Redesigning a minibinder against ribosomal protein uS11

The target was small ribosomal subunit protein uS11 from Chlamydia felis.

Target sequence: MVKHQTQKKGVKRKQLKNIPSGVVHVKATFNNTIVSITDPAGNVISWASAGKVGYSGSRKSSAFAATVAAQDAAKNAMNSGLKEVEVCLKGTGAGRESAVRALIAAGLVVSVIRDETPVPHNGCRPRKRRRV

Starting binder, 79 residues: NVYDEQLDQAIDTAEEYKDAIENLDVDEEELEDYKEIIKTIMEMVNRIYYYNPDEIDKEYYNKVMAYLSEVLDEIIARQ

Nothing here was measured experimentally; all structures and binding effects are computational predictions.

The first design changed Q to M at position 6, in the binder's first helix. Q6 had hydrogen-bonded to the backbone of target I45 and leaned on W47. With this substitution, the binder's predicted hold on the target tightened. M6 lay across target V44, I45 and W47, and its backbone hydrogen-bonded to W47. A flexible, nonpolar side chain probably suited this greasy strand better than an amide. This design became the parent, the one that further substitutions were made on.

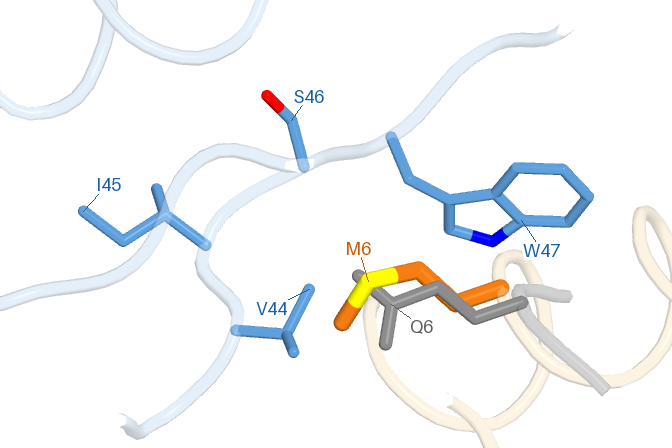
Q to M at position 6 beside target V44, I45, S46 and W47, with the old side chain gray, the new one orange and the target blue. The close-ups each come from a single predicted structure, whose polar contacts are dashed; the description keeps to bonds found in a majority of the models.

Next came V to A at position 2 and Y to H at position 51. V2 had no lasting target contact, while Y51, in the second helix, touched target A41, G42 and N43 and hydrogen-bonded to the A41 backbone. I'd call the pair about neutral for predicted binding. H51 kept that bond and still rested on G42 and N43, suggesting a smaller ring could serve, although the binder shifted its position. The parent stayed.

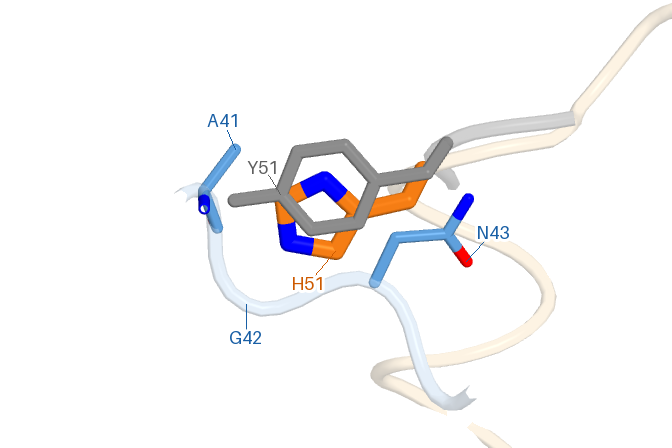
Y to H at position 51, with target A41, G42 and N43.

The third design changed the second helix: I to V at position 37, M to I at position 44 and R to N at position 47. I37 had touched target T29, N32 and I34, M44 had met W47, and R47 had rested on G42 and V44. Binding rose, per the model. V37 kept N32 and I34, I44 spread over target S36, V44 and W47, and N47 hydrogen-bonded to the backbone of G42 and V44. Broader packing and a short amide matched to exposed backbone may both have helped, though no substitution was tested alone. All three entered the parent.

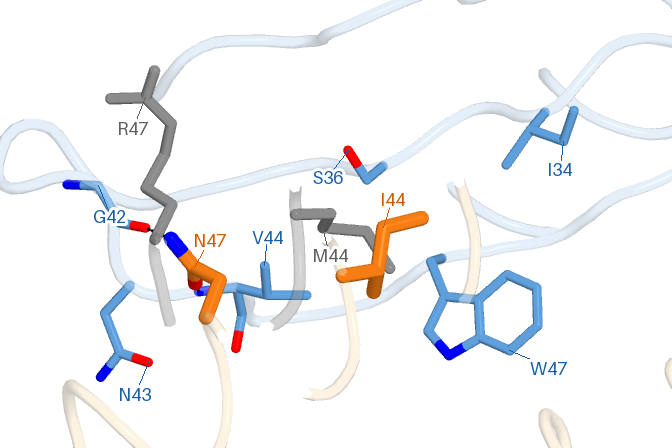
M to I at position 44 and R to N at position 47, with target S36, G42, V44 and W47.

Then came E to K at position 36 and V to T at position 37. E36 had formed a salt bridge with target K27, and V37 sat against N32 and I34. Swapping these in left a far weaker binder in the model. K36 only grazed target T29, T37 kept just I34, and binder D33 lost its hydrogen bond to target N32. A positive charge near K27 or a hydroxyl beside nonpolar I34 could each have been costly. Both were dropped.

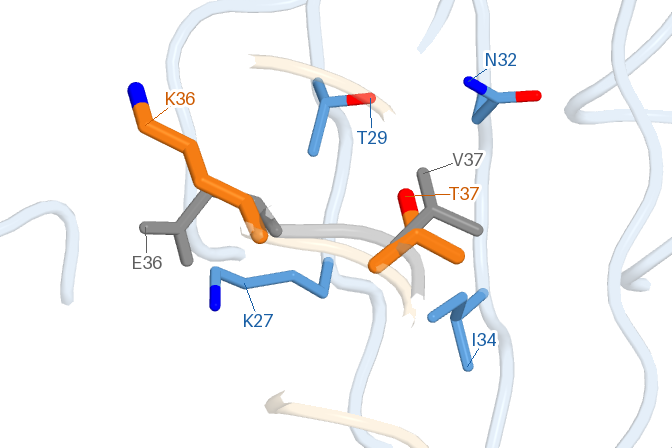
E to K at position 36 and V to T at position 37, with target K27, T29, N32 and I34.

The fifth design paired M to V at position 6 with T to N at position 13. M6 had stretched along target V44 through W47, whereas T13 only brushed W47 and S49. Following these substitutions, the complex was predicted to be far less stable. The model could not place the binder reliably, so there were no new contacts to interpret. Short, branched valine may have lacked methionine's reach, though N13 could also have contributed. The parent was kept.

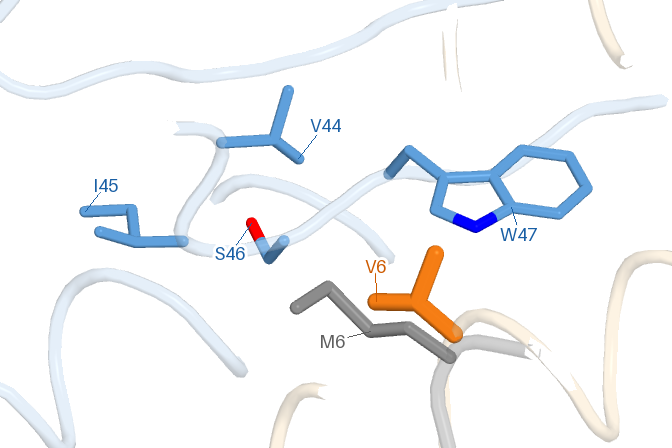
M to V at position 6, laid onto the parent's pose, with target V44, I45, S46 and W47.

The next substitutions were Y to W at position 17 and N to A at position 52. Y17 had hydrogen-bonded to target N32 and touched V53, and N52, in the loop after the second helix, had hydrogen-bonded to target N43. As modelled, this variant may well have bound far less tightly than the parent. W17 kept V53, but both hydrogen bonds vanished, as did those from binder N47 to the target backbone. Losing polar anchors at both ends of the interface probably added up, and the design was set aside.

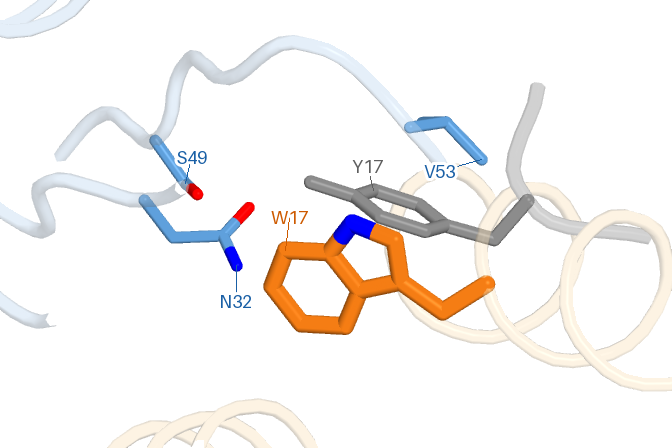
Y to W at position 17, with target N32, S49 and V53.

The seventh design changed A to Q at position 10 and E to Y at position 55. A10 had nestled against target W47, and E55, in a loop, had no regular partner on the target. The predicted hold loosened sharply, and no trustworthy arrangement of the complex emerged. My guess is that glutamine crowded the tryptophan where a methyl group had fitted, but the substitutions were not separated. Neither was retained.

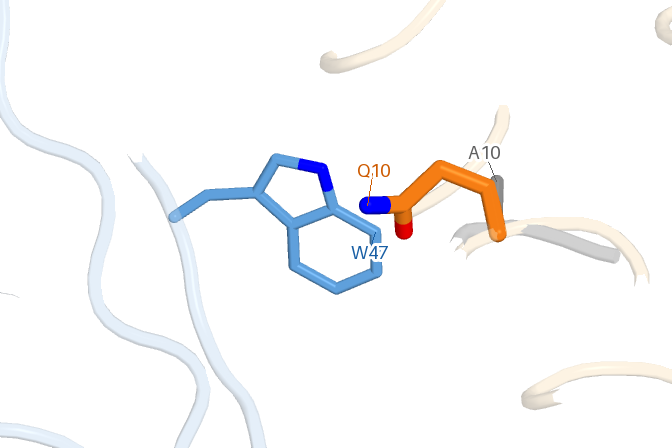
A to Q at position 10, laid onto the parent's pose, with target W47.

M to E at position 6 followed, together with E to N at position 16. M6 had covered the target strand from V44 to W47, and E16 had just reached V53. I'd call this one a loser for predicted binding. E6 kept its backbone hydrogen bond and its contact with target W47 but gave up the rest of the strand, while N16 skimmed target G51. A carboxylate was probably a poor cover for that nonpolar surface. The parent stood.

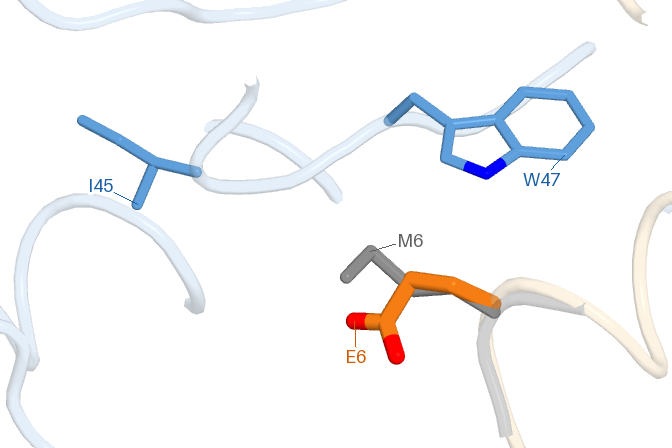
Y-free residue aside, M to E at position 6 is shown with the parent laid onto the new pose, beside target I45 and W47.

The ninth design made a single substitution, Y to E at position 51. The tyrosine had lain over target A41, G42 and N43, with its hydrogen bond to the A41 backbone. Computed binding dropped steeply. E51 touched only N43, and neighboring binder N52 lost its hydrogen bond to that residue. Since histidine had been tolerated, the loop seemed to prefer a flat ring to a flexible acid. Y51 stayed.

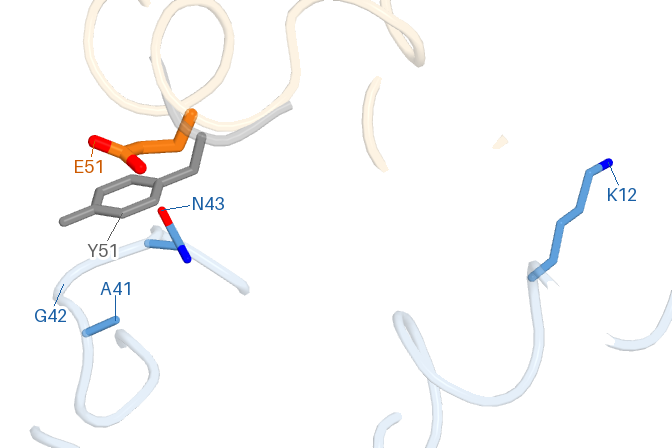
Y to E at position 51, with target K12, A41, G42 and N43.

Next was E to Q at position 15, a first-helix residue with no consistent target contact. Swapping in glutamine left an about equally good binder in the prediction. Q15 did not engage the target either, which likely explained why removing the charge mattered so little. The parent was unchanged.

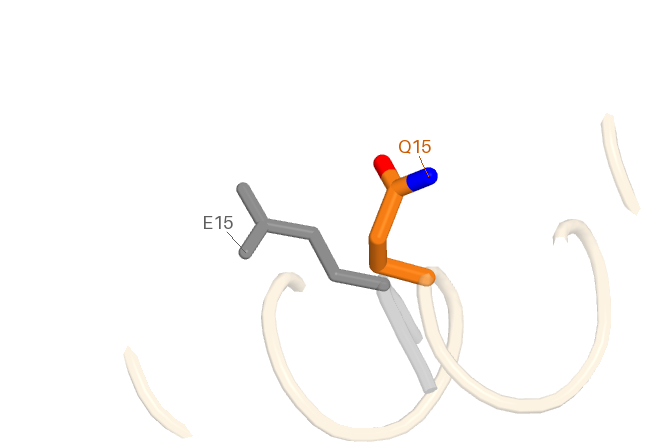
E to Q at position 15, with no target residue near enough to draw.

The eleventh design combined A to K at position 20 with D to F at position 33. A20 had lightly touched target V53 and G54. D33 had hydrogen-bonded to target T29 and N32 and to the backbone of F30 and N31. Following these substitutions, the modelled complex was much less stable. F33 merely rested on F30, K20 grazed target G51, and the binder moved, losing contacts with V53 and G54. Phenylalanine could not replace the aspartate's hydrogen bonds, a likely cause, though the longer lysine may have shared the blame. Both were discarded.

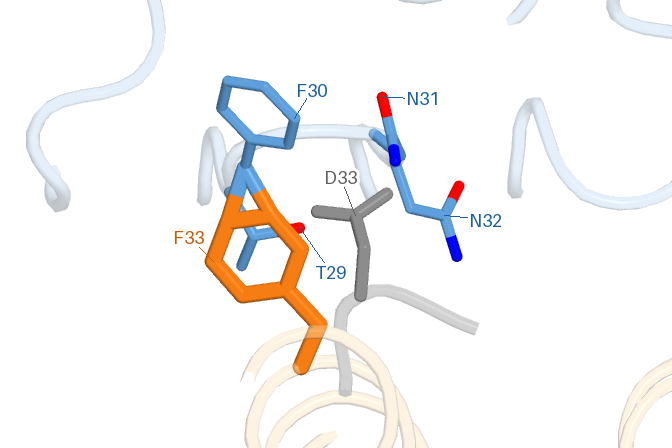
D to F at position 33, with target T29, F30, N31 and N32.

Then came T to D at position 13 and K to R at position 39. T13 had been at the fringe of target W47 and S49, and K39 had no settled contact. By prediction, this variant may well have bound about as tightly as the parent. D13 gained a hydrogen bond to target S49 and R39 stayed clear, but binder Q9 lost its bond to the W47 backbone and M6 slipped off V44. Gains and losses may have cancelled, and the parent remained.

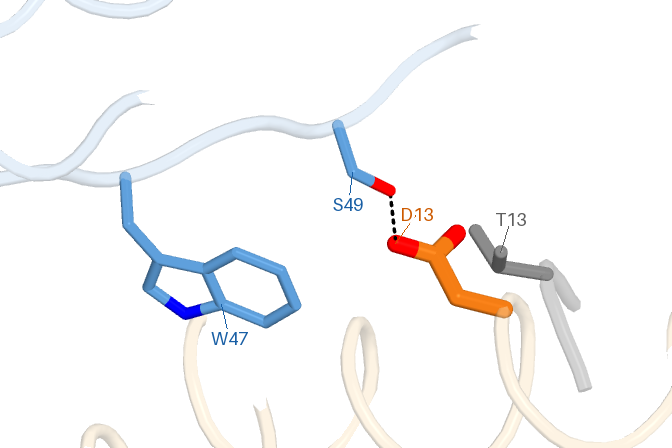
T to D at position 13, with target W47 and S49.

The thirteenth design changed N to S at position 1 and E to L at position 16. N1 had no stable contact, and E16 had only skirted target V53. With these substitutions, the predicted hold tightened. L16 settled against V53, while S1 just brushed target T6. Leucine meeting valine seemed the likelier source of the gain, although it was not isolated. The salt bridge from binder E36 to target K27 disappeared, so it was apparently not essential. This design became the parent.

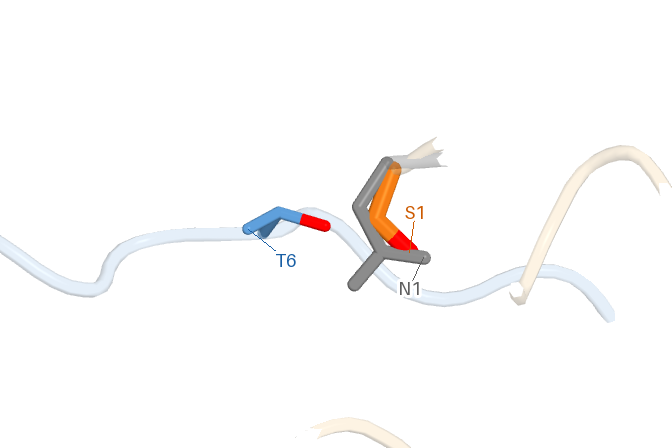
N to S at position 1, with the earlier binder laid onto the new pose, beside target T6.

The next design changed V to E at position 2, T to E at position 13 and Y to R at position 60. In this parent, V2 touched target L16, T13 grazed W47 and S49, and Y60, in the third helix, grazed target V2 and H4. I'd call the trio a predicted loser for binding. E13 hydrogen-bonded to target N32 and S49, but E2 and R60 lost touch with the target. The binder shifted, breaking the bond from its D33 to N32 and its contacts with V53 and G54. The new bonds apparently did not repay those losses, and none of the substitutions was kept.

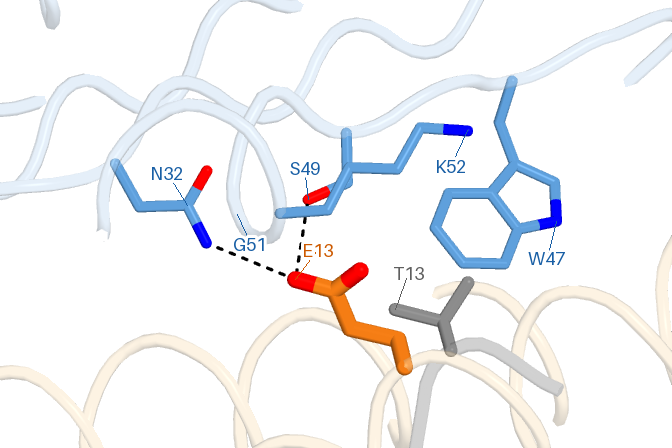
T to E at position 13, with target N32, W47, S49, G51 and K52.

The fifteenth design made only Y to F at position 51, where tyrosine had touched target G42 and N43 and hydrogen-bonded to the A41 backbone. Binding held about steady, per the model. F51 lay against A41, G42 and N43 without that bond. Alongside the histidine and glutamate results, this suggested that the ring mattered more than the hydroxyl. The parent kept its tyrosine.

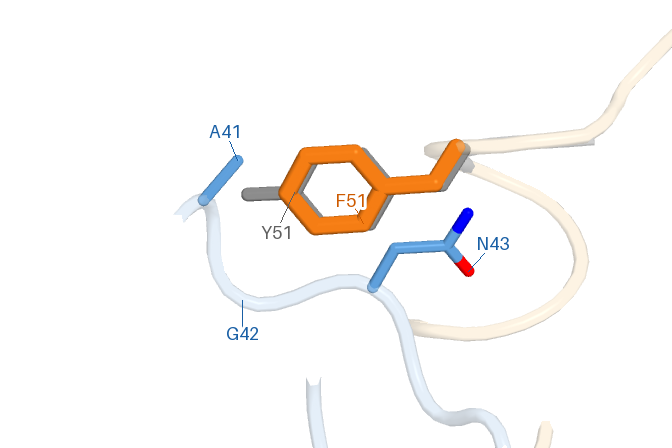
Y to F at position 51, with target A41, G42 and N43.

T to I at position 13 was then paired with L to F at position 24. T13 had made glancing contact with target W47 and S49, and L24, in the loop between the first two helices, had rested on target G54 and Y55. Swapping these in left the binder about equally strong in the model. I13 leaned on W47, while F24 kept G54 but lost Y55, perhaps an even trade. Neither was carried forward.

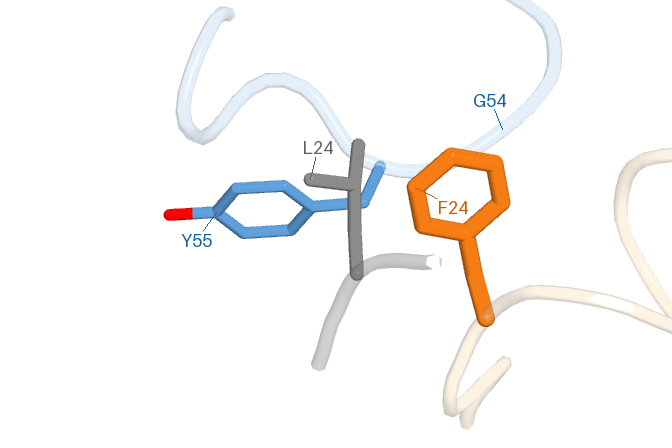
L to F at position 24, with target G54 and Y55.

The seventeenth design changed V to Y at position 37, where valine had sat against target N32 and I34. Following this substitution, the complex was computed to be far less stable. Y37 touched the same residues, but binder D33 lost its packing against target F30 and N31, and binder Y34 left V53, even as the E36 salt bridge returned. The bulky ring probably pushed its neighbors out of place. V37 stayed.

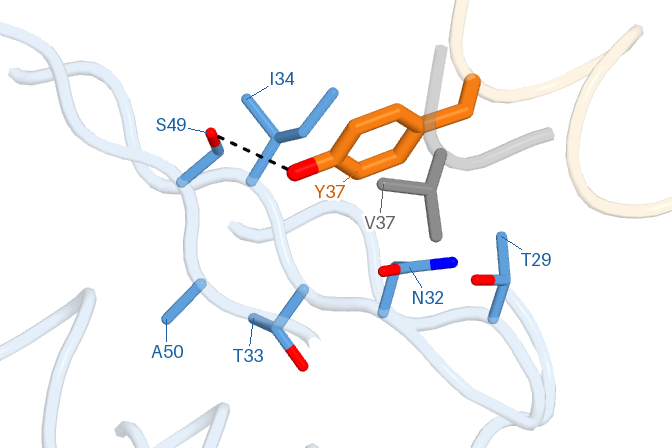
V to Y at position 37, with target T29, N32, I34 and S49.

Another design combined D to T at position 4, T to F at position 40 and A to F at position 77. D4 had hydrogen-bonded to target T6, T40 had touched K27 and I34, and A77 had no regular target contact. The model indicated that this variant may well have bound much less tightly than the parent. T4 lost the bond, F77 stayed off the target, and F40 added target H25, while binder D33 lost its packing on N31. Crowding at position 40 was possible, but the contacts did not clearly explain so large a fall. The design was dropped.

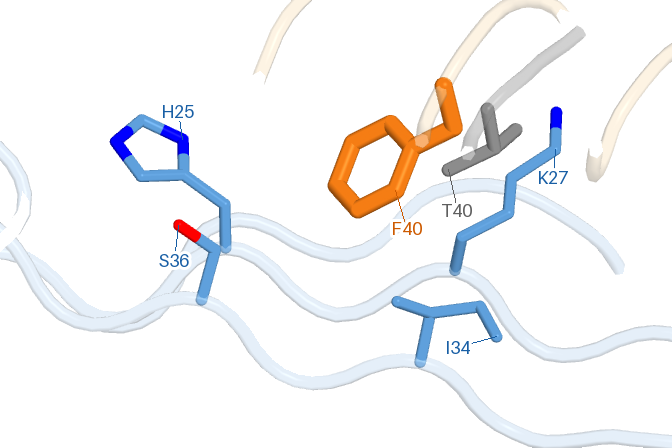
T to F at position 40, with target H25, K27, I34 and S36.

The thirteenth design was the best overall, with a confidently modelled interface and far better predicted binding than the start. It carried the substitutions S1, M6, L16, V37, I44 and N47.

Final sequence: SVYDEMLDQAIDTAELYKDAIENLDVDEEELEDYKEVIKTIMEIVNNIYYYNPDEIDKEYYNKVMAYLSEVLDEIIARQ

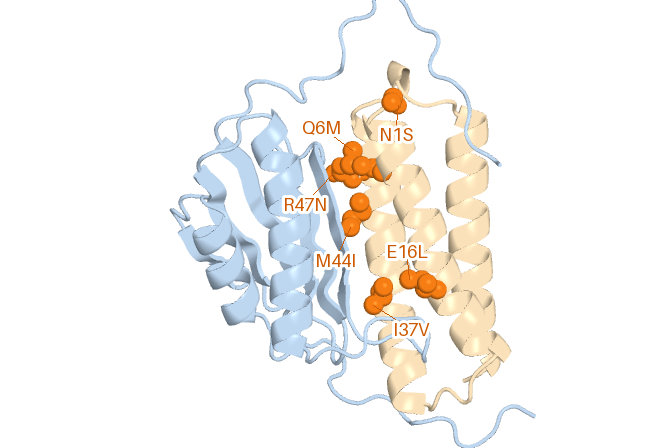
The final complex, with the target pale blue, the binder pale orange and the side chains that differ from the start as orange spheres.

The predictions favored nonpolar cover for the target strand from V44 to W47, supplied by a long methionine at binder position 6, a small alanine at 10 and isoleucines at 41, 44 and 48. Near target V53 through Y55, they favored leucines at 16 and 24 and tyrosines at 17 and 34. Over target I34, the best design kept compact side chains, V37 and T40.

Around that packing, the models favored specific polar partners: binder D33 for the target loop from T29 to N32, Y17 for N32, N47 for the backbone of G42 and V44, and N52 for N43. Position 51 appeared to need a ring, with tyrosine, phenylalanine and histidine all tolerated, while positions 13, 15 and 39 had some freedom. The clearest things to avoid were a bulky ring at 37 and glutamate at 51. Less certainly, because they came with other substitutions, the predictions also argued against short or acidic residues at 6, larger ones at 10 and 40, lysine at 36, and giving up the hydrogen bonds of D33.